Researcher: A phenylalanine in a loop, with acidic residues close by, marks this site on the target, a DUF1364 domain-containing protein. The binder is a nanobody, numbered sequentially rather than by an antibody scheme.

The target is: MAVKSNKIKSNKIRNSAKGKDCTLRLIGVCNFDSETTVLAHVGYDGGMATKCGDNMAVFACSDCHTEIDKTGREEYAADKLRAIEETQQDHIDSNLLRFG

The starting nanobody is: QLQLVETGGGLVKPGGSLRLSCVVSGFTVYKSALAWVRQAPGKELEWVSSIIPAFGATYYEDSVKGRFTISTDNAKNTLYLQMSSLKPEDTAVYYCARTRGKNPKEIPSAYHWGQGTQVTVSS

Structure prediction before any mutation:
């Protein structure tokens, strides 16, 4: 399913995950290793070779990232929603994301 | 930058109680895995207790189970160890540490450490 939109892209957001606490924190999966954290896209507006907007991303440790890559996009939906909220708040606090 | 600062150590008689505090800055206690680790003079580091606040999970080494309680106050970004029924063998420098890994019962692959607080249990 491809939704045509003007996706948000920011190199600063894409590089924002270094050293950050994982926001997914999937039970039984998260390794709590902030040194492995990457920005992982979890939004639905993407496809096989494309990613959703950078605003629909989370900070994911290596093990959480692997887990969400292995599962369908609907798996862990509640965790992903919470993680998006936390990650966006970090981006707002870091002046990388602004509304209004 | 990142800091963990332990307080609350001291001299106490056997059977007594102490509460250790670890005030954290530079990272969020709620989003982390944390541990208390101790070292008696001339001995190796010994894991005491771990907590994963986001999971509501606590873990204890067998010899302290039932006597020690690990907890956090997320609003104060602080880790605690409530120690009761203290024994001379609990004498050690106690460290709080930020850990990594899925198994909190190992001596942690800690990557941020406090400087320690001395606990001495003696008549």
């Amino acid at each position: 399913m491809a939704v045509k939109s003007n996706k948000i892209k920011s190199n600063k957001i894409r590089n924002s995950a270094k050293g950050k606490d994982c926001t997914l924190r999937l039970i039984g999966v998260c390794n709590f290793d902030s040194e492995t954290t990457v920005l992982a896209h979890v939004g639905y507006d993407g496809g096989m070779a494309t990613k959703c907007g950078d605003n629909m991303a989370v900070f994911a440790c290596s093990d959480c990232h692997t887990e969400i890559d292995k599962t369908g996009r609907e798996e862990y939906a509640a965790d992903k929603l919470r993680a998006i909220e936390e990650t966006q708040q970090d981006h707002i606090d870091s002046n990388l994301l602004r509304f209004g | 930058q990142l800091q963990l600062v332990e307080t609350g150590g001291g001299l106490v008689k056997p059977g007594g109680s102490l509460r250790l505090s670890c005030v954290v800055s530079g990272f969020t206690v709620y989003k982390s895995a944390l541990a208390w680790v101790r070292q008696a003079p001339g001995k190796e580091l010994e894991w005491v207790s771990s907590i994963i606040p986001a999971f509501g999970a606590t873990y204890y080494e067998d010899s302290v189970k039932g006597r020690f309680t690990i907890s956090t106050d997320n609003a104060k970004n602080t880790l605690y160890l409530q120690m009761s029924s203290l024994k001379p063998e609990d004498t050690a420098v106690y460290y709080c540490a930020r850990t990594r890994g899925k198994n909190p019962k190992e001596i942690p692959s800690a990557y941020h450490w406090g400087q320690g607080t001395q606990v001495t249990v003696s008549s």

How do they meet?

Modeller: Every structure and binding outcome here is computed, and none is measured. The binder's Ala33, Ile52 and Phe55 gather around that phenylalanine, target Phe32. Binder Lys31, Arg98, Arg100 and Lys102 form salt bridges with the target's acidic side chains, while binder Gly101 and Tyr111 hydrogen-bond to its backbone.

Researcher: Does p.Phe55Leu, in CDR2, favour or disfavour binding?

Modeller: It strongly disfavours predicted binding. Phe55 rests against target Arg25, Leu26, Ile27 and Phe32, whereas the mutant cannot be placed reliably. Leucine is also hydrophobic, but perhaps too small to cover this patch. The starting design remains the incumbent, the best so far.

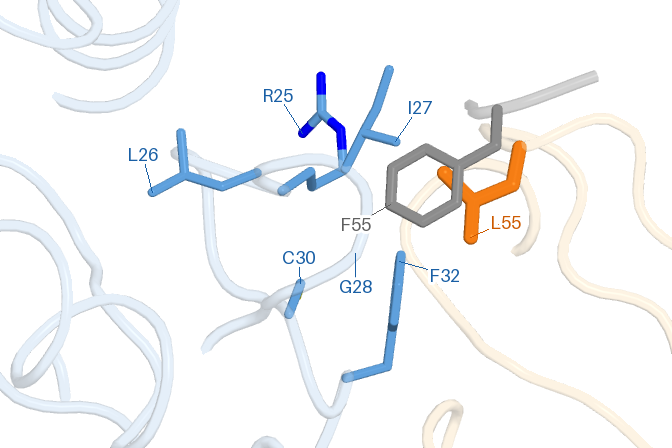
The p.Phe55Leu replacement near target Arg25, Leu26, Ile27 and Phe32, with the old side chain gray, the new one orange and target residues blue. The close-ups each come from a single predicted structure, whose polar contacts are dashed; only those that persist from model to model count as bonds in the text.

Researcher: With p.Lys31Arg, in CDR1, is binding tightened or loosened?

Modeller: Neither, by the prediction, so lysine stays. Both side chains touch target Asp21 and form a salt bridge with Glu86. Lysine's packing against target Arg25 gives way to a close approach of like charges, while binder Ala54 gains contact with Arg25. The shared positive charge probably explains the tie.

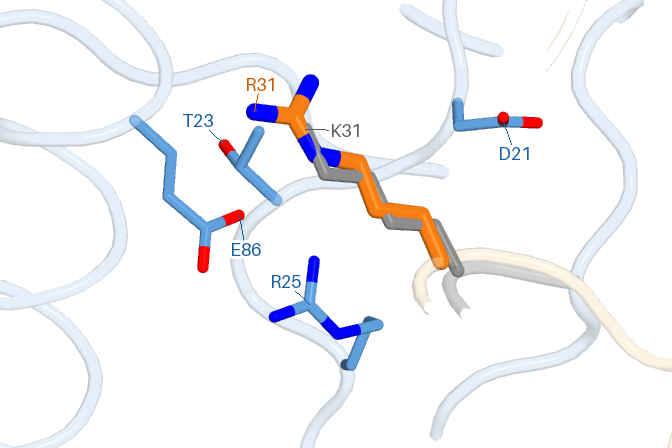
The p.Lys31Arg replacement with target Asp21, Arg25 and Glu86.

Researcher: Does the p.Lys31Trp mutant bind less or more avidly than the incumbent?

Modeller: Far less avidly, as modelled. It finds no dependable binding arrangement, so its contacts are unknown. A bulky, neutral ring presumably fits poorly among target Asp21, Arg25 and Glu86, where either flexible cation is accepted.

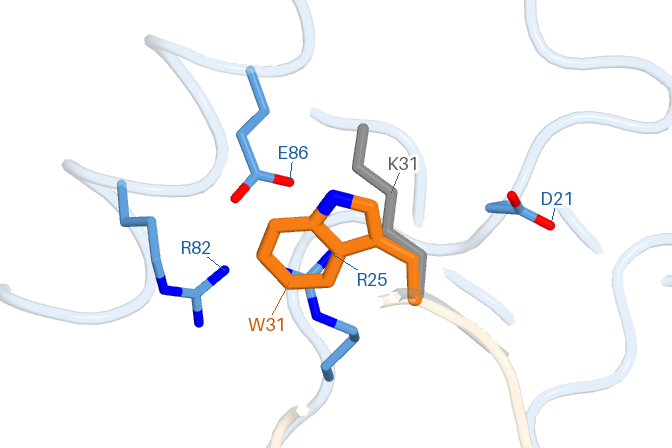
The p.Lys31Trp mutant laid onto the earlier pose, with target Asp21, Arg25, Arg82 and Glu86.

Researcher: How would you describe the impact of p.Ala110Phe, in CDR3?

Modeller: Negative, in the prediction. Neither side chain keeps contact with the target, yet binder Lys31 leaves target Arg25, and binder Tyr111 loses its hydrogen bond to the target's Phe32 backbone. The added bulk may disturb the interface indirectly.

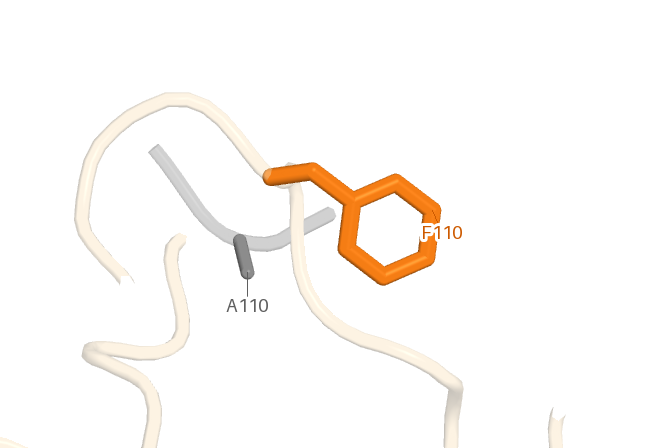
The p.Ala110Phe replacement, with the old binder laid onto the new pose and no target residue near enough to draw.

Researcher: Would the neighbouring p.Tyr111Lys mutant outcompete the incumbent?

Modeller: No, it is expected to lose. Tyrosine hydrogen-bonds to the backbone of target Phe32 and Ser34, and to the Ser34 side chain, while lysine finds no lasting partner. Binder Ala54 gains contact with target Phe32, but binder Phe55 and Lys102 lose packing against target Arg25 and Asp63, respectively. Positive charge alone seems insufficient, even at an acidic site.

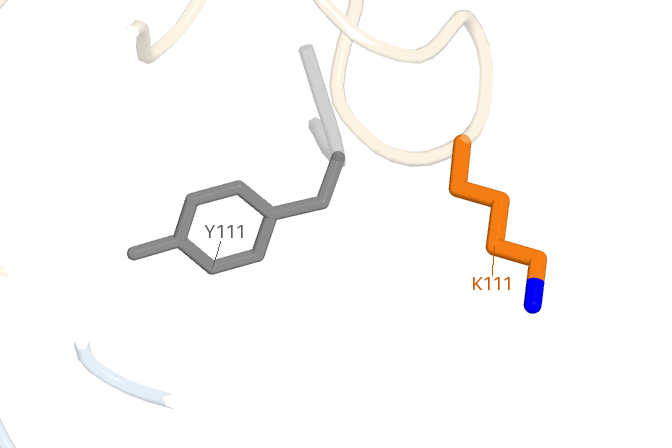
The p.Tyr111Lys replacement, with the old binder laid onto the new pose and no target residue within drawing range.

Researcher: Does the p.Ala54Ser mutant, altered in CDR2, hold on more tightly?

Modeller: Yes, its predicted grip tightens, and it becomes the incumbent. Alanine only grazes target Arg25, and serine grazes both Arg25 and Phe32. The new hydroxyl shows no hydrogen bond to the target, so these contacts leave the gain unexplained.

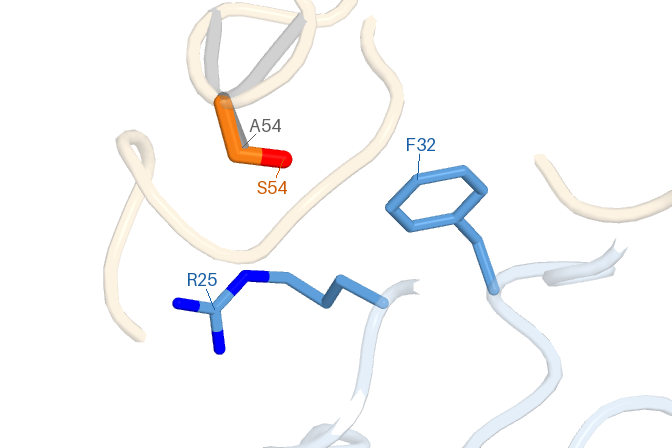
The p.Ala54Ser replacement with target Arg25 and Phe32.

Researcher: Does p.Lys102Tyr, in CDR3, favour or disfavour binding?

Modeller: It heavily disfavours computed binding. Lysine lies against target Asp63, its salt-bridge partner in the starting design, whereas tyrosine makes no persistent contact. Removing a positive charge beside that carboxylate is the likely cost.

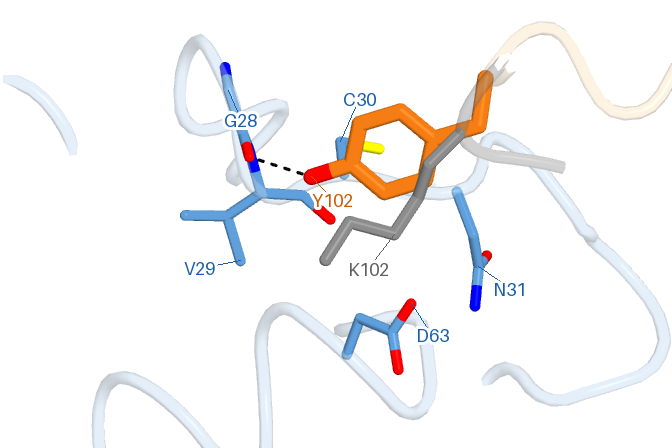
The p.Lys102Tyr replacement with target Val29, Asn31 and Asp63.

Researcher: With p.Ser32Met, in CDR1, is binding tightened or loosened?

Modeller: Loosened, going by the model. The binder's serine brushes target Asp21 and Phe32. Methionine brushes only Phe32, while binder Phe27 settles against target Asp21. The longer side chain may be awkward to accommodate, but the contacts give no clear cause.

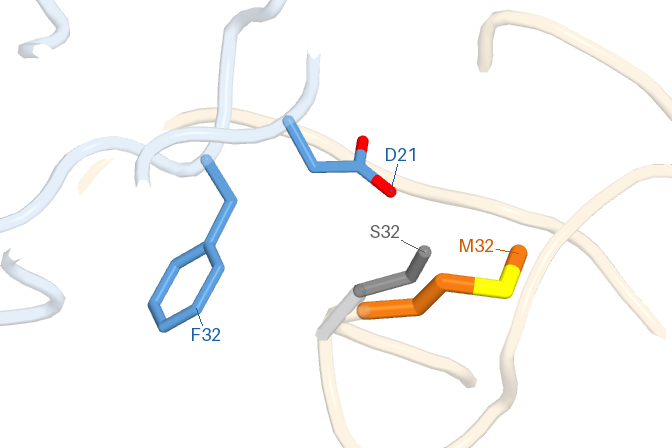
The p.Ser32Met replacement with target Asp21 and Phe32.

Researcher: Does the p.Tyr111Val mutant bind less or more avidly?

Modeller: Less avidly, the prediction says. Valine loses tyrosine's hydrogen bonds to target Phe32 and Ser34 and offers nothing stable in return. Since lysine also falls short, this position probably benefits from a hydroxyl held out on a long, rigid ring.

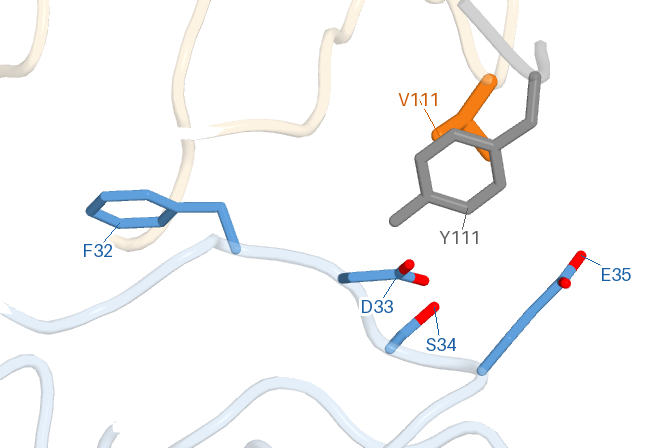
The p.Tyr111Val replacement with target Phe32, Asp33, Ser34 and Glu35.

Researcher: What is the impact of p.Phe55Trp?

Modeller: Positive for predicted binding, and it joins Ser54 in a new incumbent. Tryptophan keeps phenylalanine's contacts with target Leu26, Ile27 and Phe32, extends to Gly28 and Cys30, and hydrogen-bonds to the Arg25 backbone. Its broader ring and NH donor plausibly outweigh the loss of a hydrogen bond between binder Tyr111 and the target's Ser34 side chain.

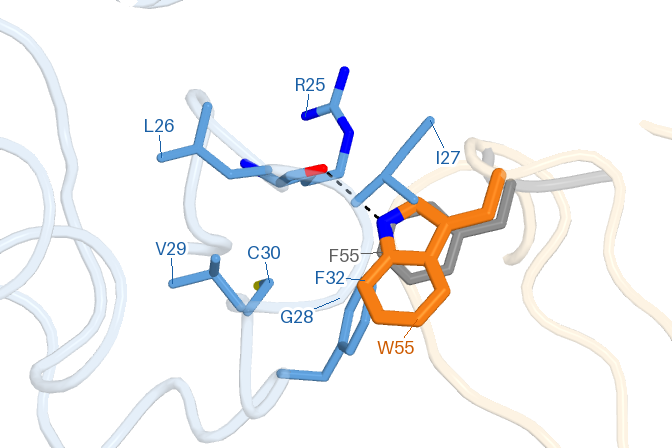
The p.Phe55Trp replacement with target Arg25 through Cys30, and Phe32.

Researcher: Would the p.Ser32Ala mutant outcompete this incumbent?

Modeller: Plausibly not; they are modelled as evenly matched, so serine stays. Both residues skim target Phe32, and binder Tyr111 regains its bond to the target's Ser34 side chain. Alongside the methionine result, this suggests that smallness matters more here than the hydroxyl.

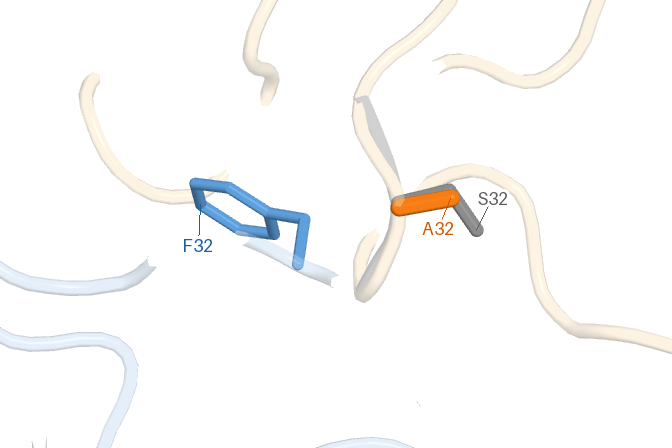
The p.Ser32Ala replacement with target Phe32.

Researcher: Does the CDR3 mutant p.Arg100Leu hold on more tightly?

Modeller: No, its computed grip loosens. Leucine still touches target Asp33 but cannot make arginine's salt bridges to Asp33 and Glu35, which probably accounts for the decline. Binder Tyr111 also loses its bond to the target's Phe32 backbone, and binder Lys31 comes near the like charge of target Arg25.

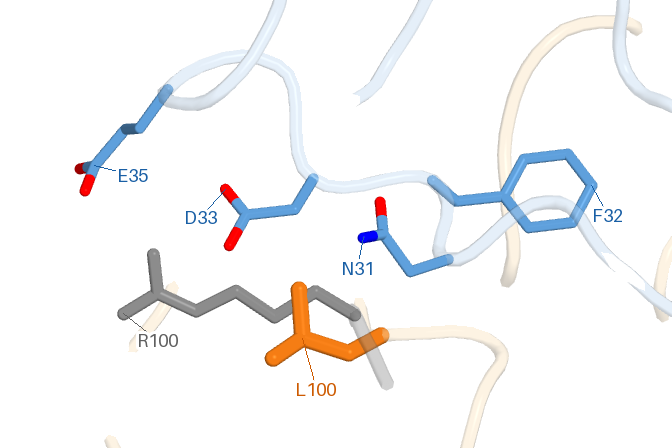
The p.Arg100Leu replacement with target Asn31, Phe32, Asp33 and Glu35.

Researcher: Does p.Lys105Arg, also in CDR3, favour or disfavour binding?

Modeller: It is predicted to do neither, and is not kept. Neither residue engages the target consistently, and the charge is unchanged.

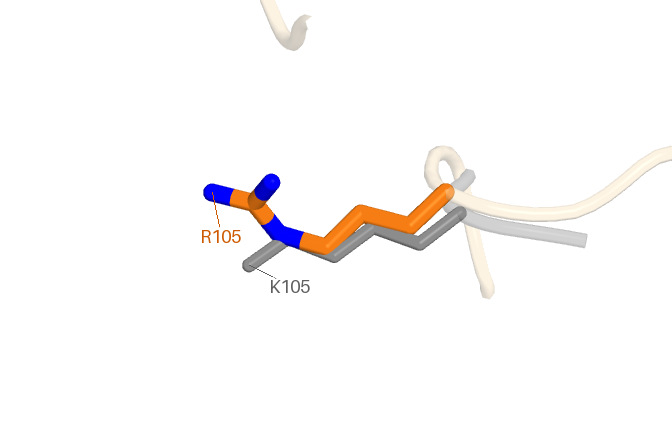
The p.Lys105Arg replacement, with no target residue close enough to show.

Researcher: With p.Thr99Val, in the same loop, is binding tightened or loosened?

Modeller: Seemingly neither in the model, so threonine stays. These similarly shaped residues both make only glancing contact with target Phe32. Elsewhere, binder Tyr111 gains packing against target Glu35, binder Lys102 loses it against target Asp63, and binder Lys31 nears the positive target Arg25, with no evident net effect.

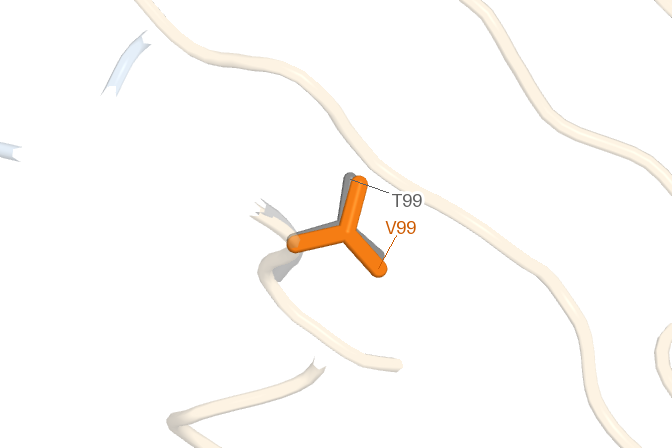
The p.Thr99Val replacement, with no target residue near enough to draw.

Researcher: Does the p.Trp55Glu mutant bind less or more avidly than the incumbent?

Modeller: Far less avidly, by prediction. Tryptophan's broad coverage of the target loop shrinks to contact with Ile27, and its backbone hydrogen bond to Arg25 is exchanged for one to Gly28. Binder Tyr111 recovers its bond to the target's Ser34 side chain, but a carboxylate seems a poor substitute for a ring on this largely nonpolar patch.

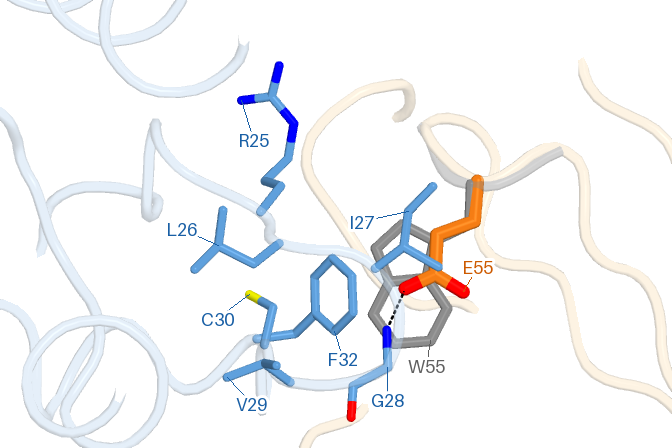
The p.Trp55Glu replacement with target Arg25 through Cys30, and Phe32.

Researcher: How would you describe the impact of p.Arg98Thr, at the base of CDR3?

Modeller: Strongly negative, as computed. Arginine forms a salt bridge with target Asp21, whereas threonine has no sustained contact, and binder Tyr111 loses its bond to the target's Phe32 backbone. Both reach and charge probably matter.

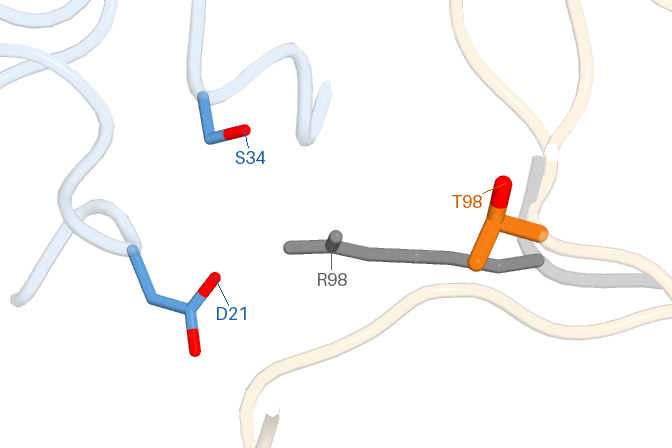
The p.Arg98Thr replacement with target Asp21 and Ser34.

Researcher: Would the p.Arg100Trp mutant outcompete the incumbent?

Modeller: No, it is predicted to lose. Like leucine, tryptophan stays against target Asp33 but forfeits the salt bridges to Asp33 and Glu35. Binder Lys102 gains contact with target Asn31, while binder Tyr111 again loses its bond to target Phe32. Bulk apparently cannot replace charge here.

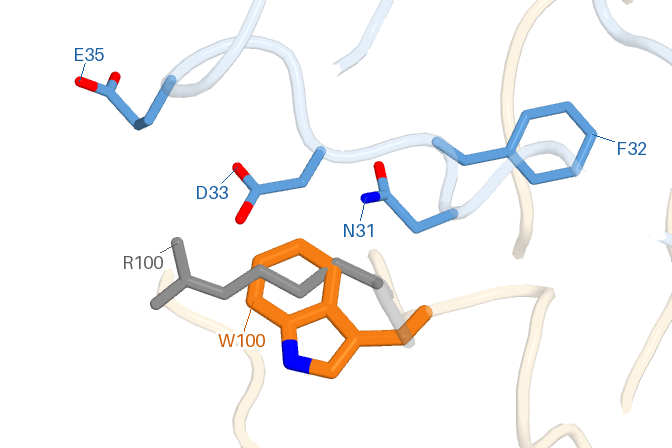
The p.Arg100Trp replacement with target Asn31, Phe32, Asp33 and Glu35.

Researcher: Which design is best overall?

Modeller: The one carrying p.Ala54Ser and p.Phe55Trp. Its predicted binding is far better than the starting design's, with moderate confidence in the modelled interface.

Its sequence is: QLQLVETGGGLVKPGGSLRLSCVVSGFTVYKSALAWVRQAPGKELEWVSSIIPSWGATYYEDSVKGRFTISTDNAKNTLYLQMSSLKPEDTAVYYCARTRGKNPKEIPSAYHWGQGTQVTVSS

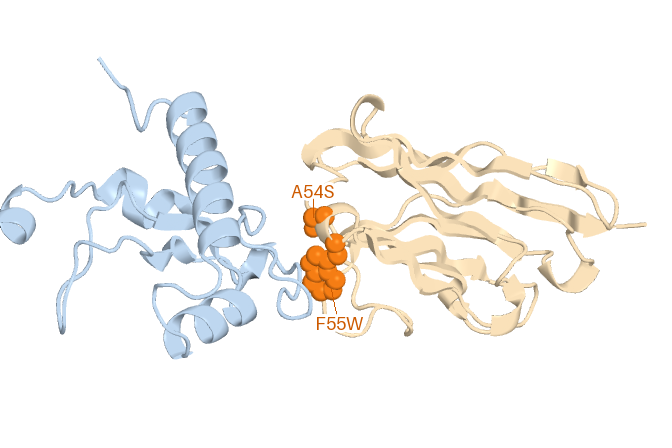
The whole final complex, with the target pale blue, the binder pale orange and the changed side chains, Ser54 and Trp55, as orange spheres.

Researcher: What does this target want from a binder?

Modeller: The predictions favour a broad aromatic side chain at binder position 55, with tryptophan the best of those tried. It covers the target loop from Leu26 to Phe32, while binder Ala33 and Ile52 also meet that phenylalanine. Serine is preferred to alanine at 54, for unclear reasons.

Around this core, they favour positive charges with specific partners: binder Arg98 with target Asp21, Arg100 with target Asp33 and Glu35, and Lys102 with target Asp63. The binder also does best with lysine or arginine at 31, a small residue at 32, and tyrosine at 111 to hydrogen-bond along the target backbone from Phe32 to Ser34.

They argue against leucine or glutamate at 55, trading those interface cations for neutral residues, giving up Tyr111, and adding bulk at 32 or 110.